Reading a nanobody's interface with HypA

The starting design is a nanobody modelled against the hydrogenase maturation factor HypA from a Lentisphaerota bacterium.

Target sequence: MHELAIATALAESLIEYMQKHNVKVSCAHVRVGLLSGIDPVALEFAWEPAVENFAGCGLENCKLKINQALLQHRCSECGKVFEFKNWQIECPECKKETLRRESGSEFVLESIEVEDV

Starting nanobody: QVQLQESGGGLEQPGGSLRLSCATSGVTSFISEIGWYRQAPGKQRELVATFILRYGTFYADFVEGRFTISRDNAKNTVYLQMNGLRPEDTAVYYCHAEIFDLPKLRIDEYWGQGTQVTVSS

Structure prediction before any mutation:
Amino acid sequence: MHELAIATALAESLIEYMQKHNVKVSCAHVRVGLLSGIDPVALEFAWEPAVENFAGCGLENCKLKINQALLQHRCSECGKVFEFKNWQIECPECKKETLRRESGSEFVLESIEVEDV
Amino acid sequence: QVQLQESGGGLEQPGGSLRLSCATSGVTSFISEIGWYRQAPGKQRELVATFILRYGTFYADFVEGRFTISRDNAKNTVYLQMNGLRPEDTAVYYCHAEIFDLPKLRIDEYWGQGTQVTVSS
Repeated sequence: MHELAIATALAESLIEYMQKHNVKVSCAHVRVGLLSGIDPVALEFAWEPAVENFAGCGLENCKLKINQALLQHRCSECGKVFEFKNWQIECPECKKETLRRESGSEFVLESIEVEDV
Repeated sequence: QVQLQESGGGLEQPGGSLRLSCATSGVTSFISEIGWYRQAPGKQRELVATFILRYGTFYADFVEGRFTISRDNAKNTVYLQMNGLRPEDTAVYYCHAEIFDLPKLRIDEYWGQGTQVTVSS
């Protein structure tokens, strides 16, 4: 399952951060684009098994919070940016097929919440 | 190394057909998007058709049901079946993919070299 491999890689990244900064990470906030091919429900389910691969590393109570990002498009005529839940090609202002998708396929660790050890 | 290799372009008559192929290699994780864009001389590159993992296929309005995107996973190949060709379909057709890079925890994009499609007037 792709989501388990992603969750495992995320856990590794957080462990490196905790070791470098001598902190405990209590929550990780990730932003997942609608077109990333990553299922946020599957990623949530993969989190616990992924953390178990690193038993004793301090992630046992770390929560994963997933925010699904909308698709950003830029009009090549007017330059304005619009957000949609679906892929769009027509600019709402220009009424021409001038939109180009600029985002919506990202996976980003946006923030973490930490505690002193 | 991720590589995208297009083939199948050529010269056709109006109303004719071509099948484009995009063979993928070097993918170590998963492809989140794979499809076709085109660029005519003096124009911007535009979406033709694409497949997006878990969300389905999307076609540009100008396709008007004439083109079909399909996959052969055993051959790691994506096809564009182009029917009812028109002179305005003349362009370089590019395979495009967005692929998750697991070590970097991000999605990177890749382009093929392009294959020329020419439809006579």

Residues are numbered sequentially along each chain, not by an antibody scheme. The nanobody's F30 in CDR1 and F100, L102 and L105 in CDR3 cover the target's N-terminal helix and nearby I38 and F107. CDR2 lies along the target's L34–D39 loop and, with framework residue L47, meets target W87.

Every structure here is a model, and each gain, loss or tie is a computed estimate rather than a measurement. Each trial alters the current lead, initially the starting design.

Trial 1. What does T50D do in CDR2, where threonine rests against target W87?

Prediction: Binding is weaker. Aspartate keeps no steady contact, probably because a carboxylate suits the tryptophan ring less well than threonine's methyl group.

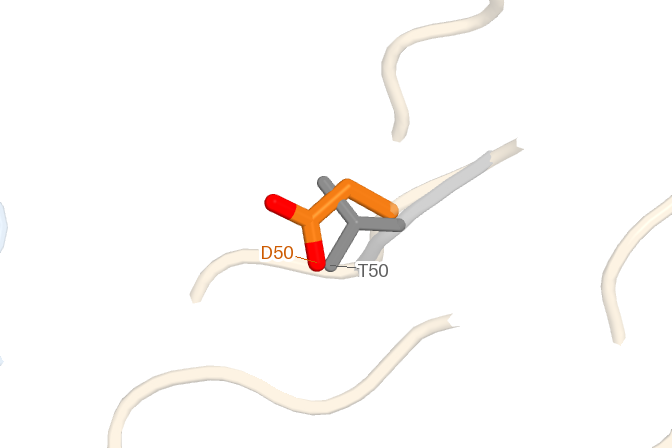
T50D, with the old binder overlaid on the new pose and no target residue near enough to draw; close-ups show old side chains gray, new ones orange and target residues blue. Here and below, any dashes link polar atoms that lie close in one sampled model; the discussion ignores those that don't recur across predictions.

Trial 2. E98 in CDR3 forms a salt bridge with target R101 and a hydrogen bond with target S105. How does E98D compare?

Prediction: Affinity is about the same. Aspartate keeps both interactions, so the shorter acid apparently reaches far enough.

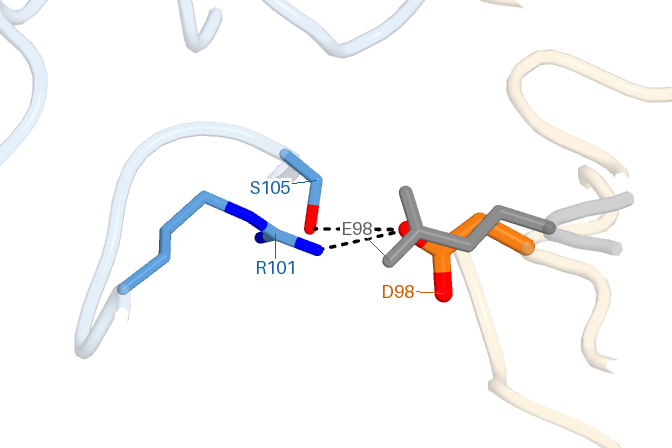
E98D with target R101 and S105.

Trial 3. Y55 in CDR2 touches target L34 and hydrogen-bonds to its backbone. What follows from Y55W?

Prediction: The calculation has no clear preference. Tryptophan keeps that bond and also reaches target L35 and N86, but the wider contact brings no evident gain.

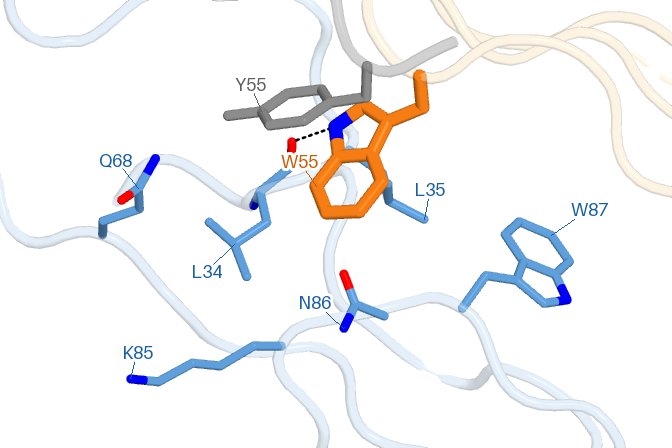
Y55W with target L34, L35 and N86.

Trial 4. What happens with F30W, at the CDR1 ring nestled against target H2, I6, G37 and I38?

Prediction: Binding hardly changes. Tryptophan loses G37 and I38 but still covers H2 and I6, suggesting that another large aromatic can serve here.

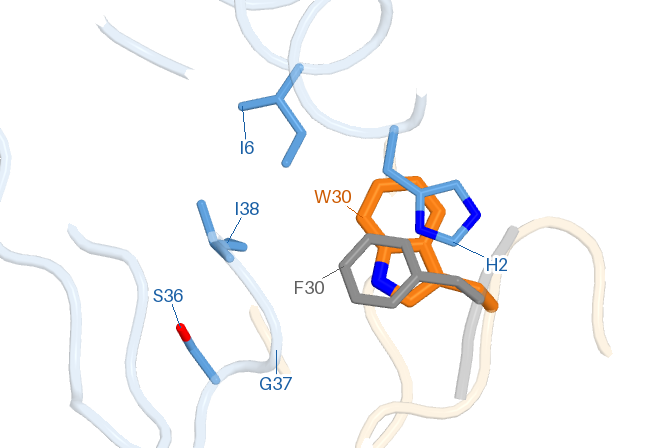
F30W with target H2, I6, G37 and I38.

Trial 5. L105 in CDR3 lies against target A9, L10 and F107. How does L105V fare?

Prediction: It is a tie. Valine touches the same residues, so a smaller hydrophobe seems sufficient, although contacts shift elsewhere and the nanobody's E98 loses its salt bridge.

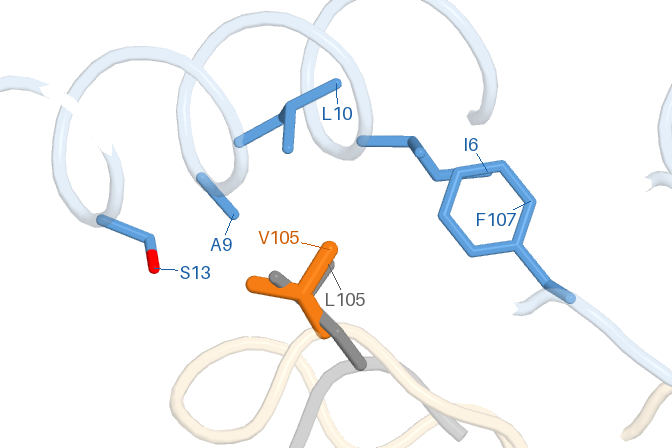
L105V with target A9, L10 and F107.

Trial 6. S29 in CDR1 only grazes target H2. What is the effect of S29T?

Prediction: Affinity stays level. Threonine finds no steady partner, as might be expected at the rim of the interface.

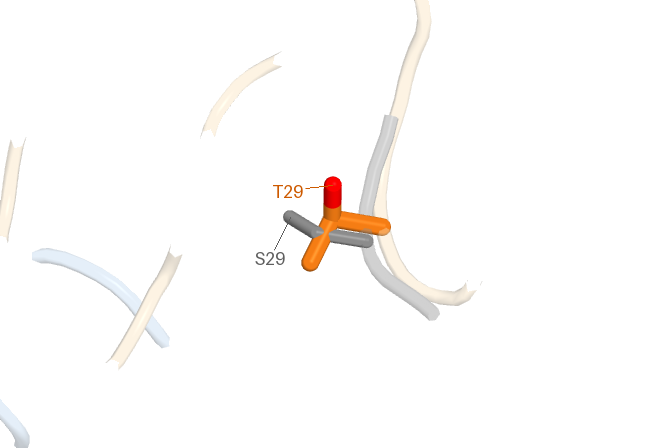
S29T, with no target residue near enough to draw.

Trial 7. What comes of R54I, at the CDR2 arginine lying against target D39?

Prediction: Binding is much weaker. The model cannot place the nanobody confidently, so new contacts cannot be read. A long, positive side chain plausibly suits this acidic neighborhood better than a branched hydrocarbon.

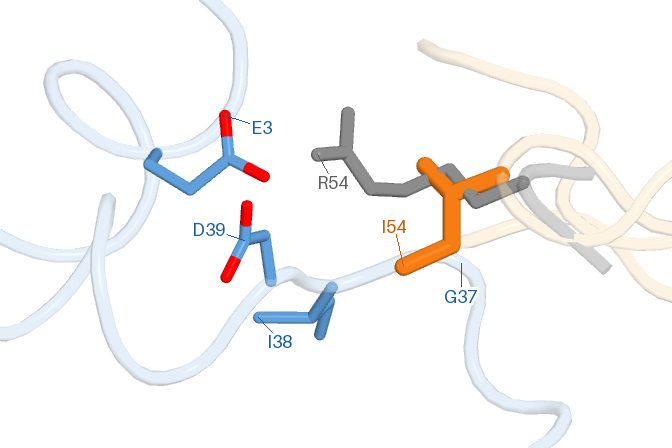
R54I with target E3, G37 and D39.

Trial 8. How does F30S affect the position that covers target H2, I6, G37 and I38?

Prediction: The calculation disfavors it, and no reliable pose emerges. Serine is probably too small and polar to replace the ring's packing.

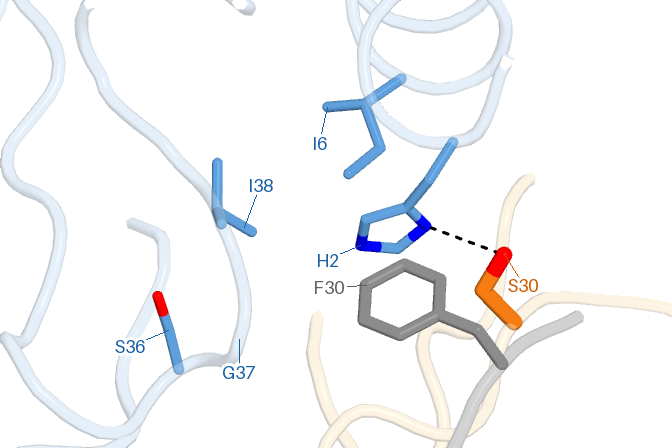
F30S with target H2, I6, G37 and I38.

Trial 9. And F30G, at that same ring on the target's helix and loop?

Prediction: Affinity is expected to fall sharply, again with an uncertain pose. Glycine offers no side chain to cover the patch and may also loosen CDR1.

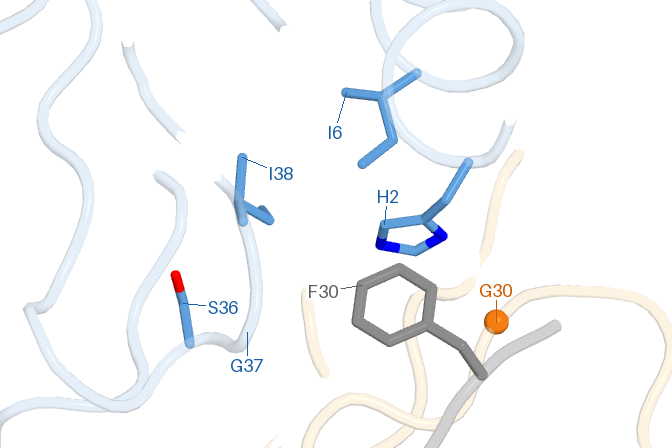
F30G with target H2, I6, G37 and I38.

Trial 10. What does S29G do where serine brushes target H2?

Prediction: The effect is neutral. Glycine makes no lasting contact; together with the threonine result, this suggests that the side chain contributes little. The starting design is still the current lead.

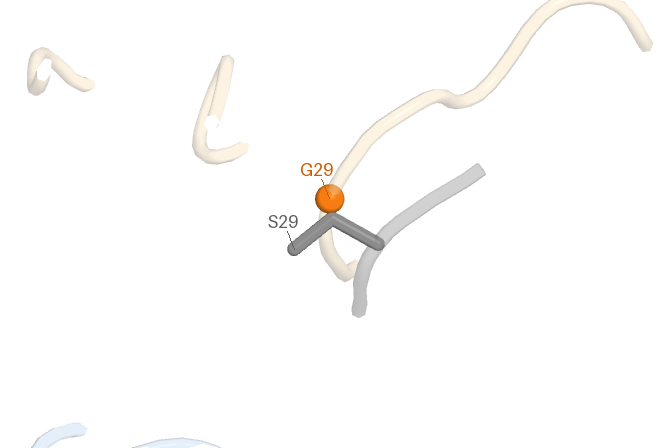
S29G, with no target residue near enough to draw.

Trial 11. I107 in CDR3 sits against target S36. How is I107H received?

Prediction: It is favored by the calculation and becomes the current lead. Histidine keeps that packing and hydrogen-bonds to the backbone of target S36 and S105. Satisfying these polar groups, which isoleucine's side chain cannot do, likely outweighs the loss of the nanobody's E98 salt bridge and S32 contact.

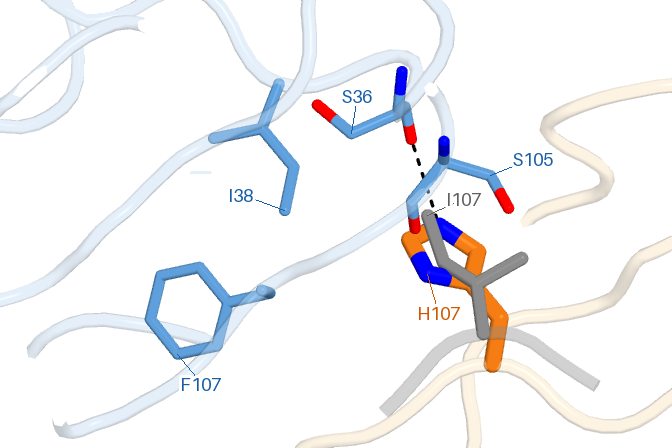
I107H with target S36 and S105.

Trial 12. With H107 in place, what follows from F30N, at the ring on the target's H2 and I6 patch?

Prediction: Binding is weaker. Asparagine touches and hydrogen-bonds to H2 but leaves I6, G37 and I38. The polar bond apparently cannot repay the lost hydrophobic cover.

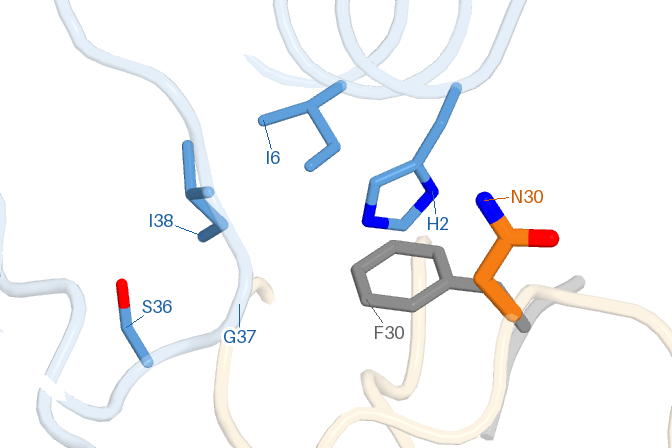
F30N with target H2, I6, G37 and I38.

Trial 13. In the current lead, Y55 touches target L35 and hydrogen-bonds to the backbone of target W87. How does Y55T compare?

Prediction: The two are roughly equal. Threonine only skims L35, while the nanobody's Y37 meets target W87 and its E98 salt bridge returns. These shifts may compensate, or the tyrosine may simply add little.

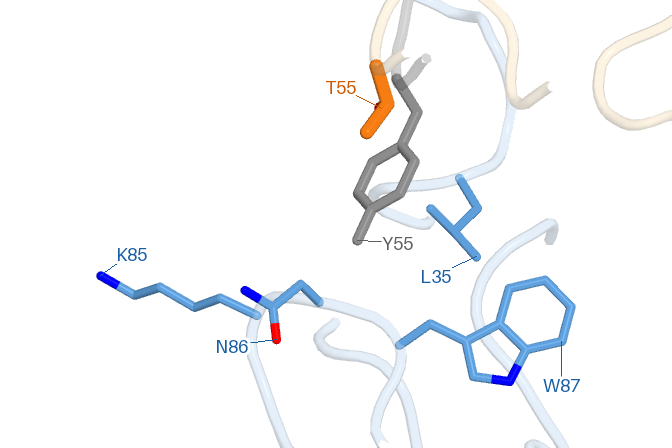
Y55T with target L35 and W87.

Trial 14. R54 now forms a salt bridge with target E3, hydrogen-bonds to the backbone of target G37 and touches target D39. What does R54P do?

Prediction: It is strongly disfavored, and the pose becomes unreliable. Like isoleucine, proline lacks arginine's charge and side-chain donors, a likely shared cause; it may also distort CDR2.

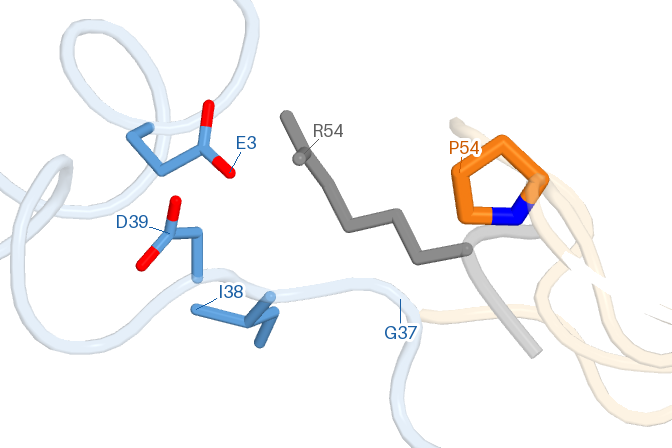
R54P with target E3, G37 and D39.

Trial 15. E33 in CDR1 has no steady contact with the target. What is the result of E33L?

Prediction: The substitution is expected to enhance affinity and joins H107 in the current lead. Leucine lightly touches target L35 and R101. The nanobody's S32 contact and E98 salt bridge return, and its H107 reaches target E106. Replacing an unpaired charge beside a target leucine with a hydrophobe may help neighboring residues settle.

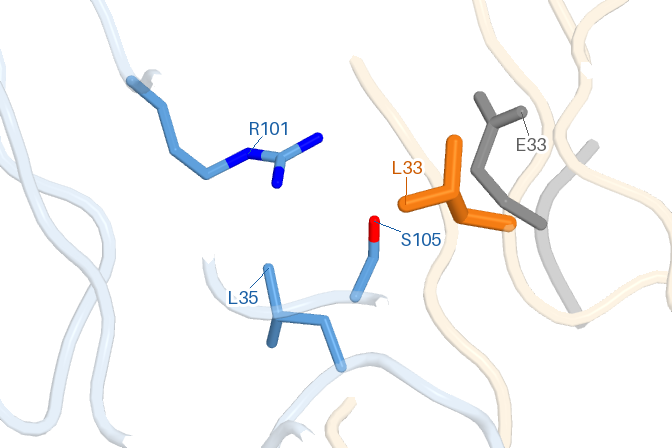
E33L with target L35 and R101.

Trial 16. What happens with S32D, at the CDR1 serine resting on target S36?

Prediction: Affinity is expected to drop. Aspartate hydrogen-bonds to the backbone of target G37, but the nanobody's R54 loses its bonds to E3 and G37, and its H107 loses the bond to S36. The new acid seems to disrupt more than it adds.

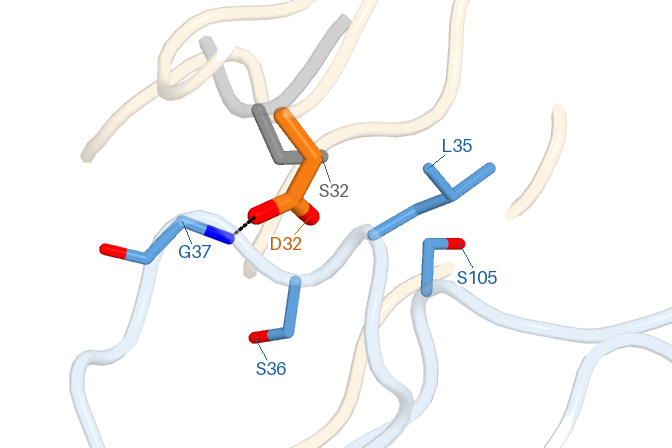
S32D with target S36 and G37.

Trial 17. L33 lightly touches target L35 and R101. How does L33T fare?

Prediction: Binding is far weaker. Threonine still grazes L35, and the nanobody's H107 no longer meets target E106. Leucine's longer nonpolar side chain may matter, but such small contact changes do not explain so large a loss.

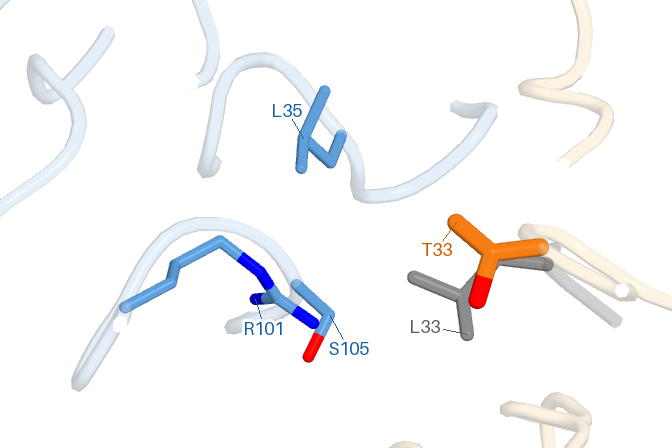
L33T with target L35 and R101.

Trial 18. Y55 now simply leans on target L35. What comes of Y55H?

Prediction: Binding is stronger, and H55 enters the current lead. Histidine hydrogen-bonds to the backbone of target L34. Tyrosine and tryptophan made that bond in earlier models, so the bond alone is an incomplete explanation; the compact ring may make it with a better fit.

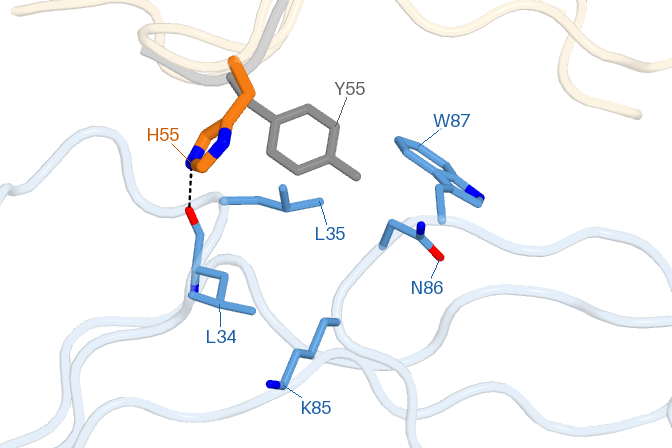
Y55H with target L34 and L35.

The best design overall carries E33L + Y55H + I107H. Its modelled interface is confident, and its predicted binding is much stronger than that of the starting design.

Final nanobody: QVQLQESGGGLEQPGGSLRLSCATSGVTSFISLIGWYRQAPGKQRELVATFILRHGTFYADFVEGRFTISRDNAKNTVYLQMNGLRPEDTAVYYCHAEIFDLPKLRHDEYWGQGTQVTVSS

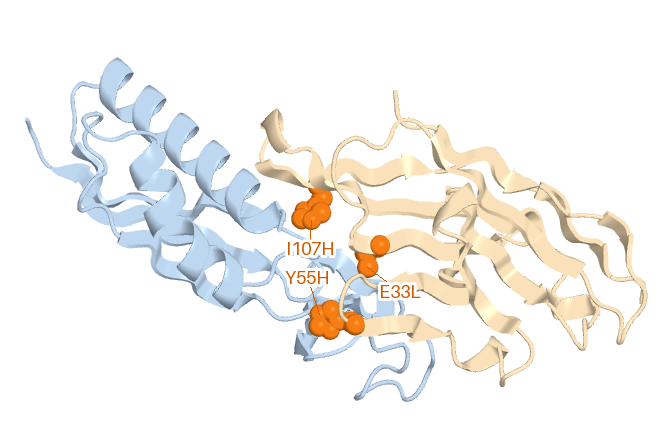
The final complex, with the target pale blue, the nanobody pale orange and side chains that differ from the start as orange spheres.

What does HypA want from a binder? The predictions favor hydrophobic cover over its N-terminal helix, with a large aromatic at nanobody position 30 and leucine or valine at 105. The nanobody's F100 and L102 share that surface, and its L47 and F58 meet target W87, though these were not varied.

Along the target's loops, the predictions favor well-placed polar groups on the nanobody: arginine at 54 for target E3 and G37, and histidines at 55 and 107 for the backbone of target L34, S36 and S105. Leucine is preferred at 33, beside target L35. Either acid serves at 98, opposite target R101, and position 29 tolerates the small residues tried.

The calculations argue against small or polar replacements for the nanobody's F30, isoleucine or proline at 54, glutamate or threonine at 33, and aspartate at 32 or 50. A new hydrogen bond is a poor trade when it costs existing packing or displaces a neighbor's bonds.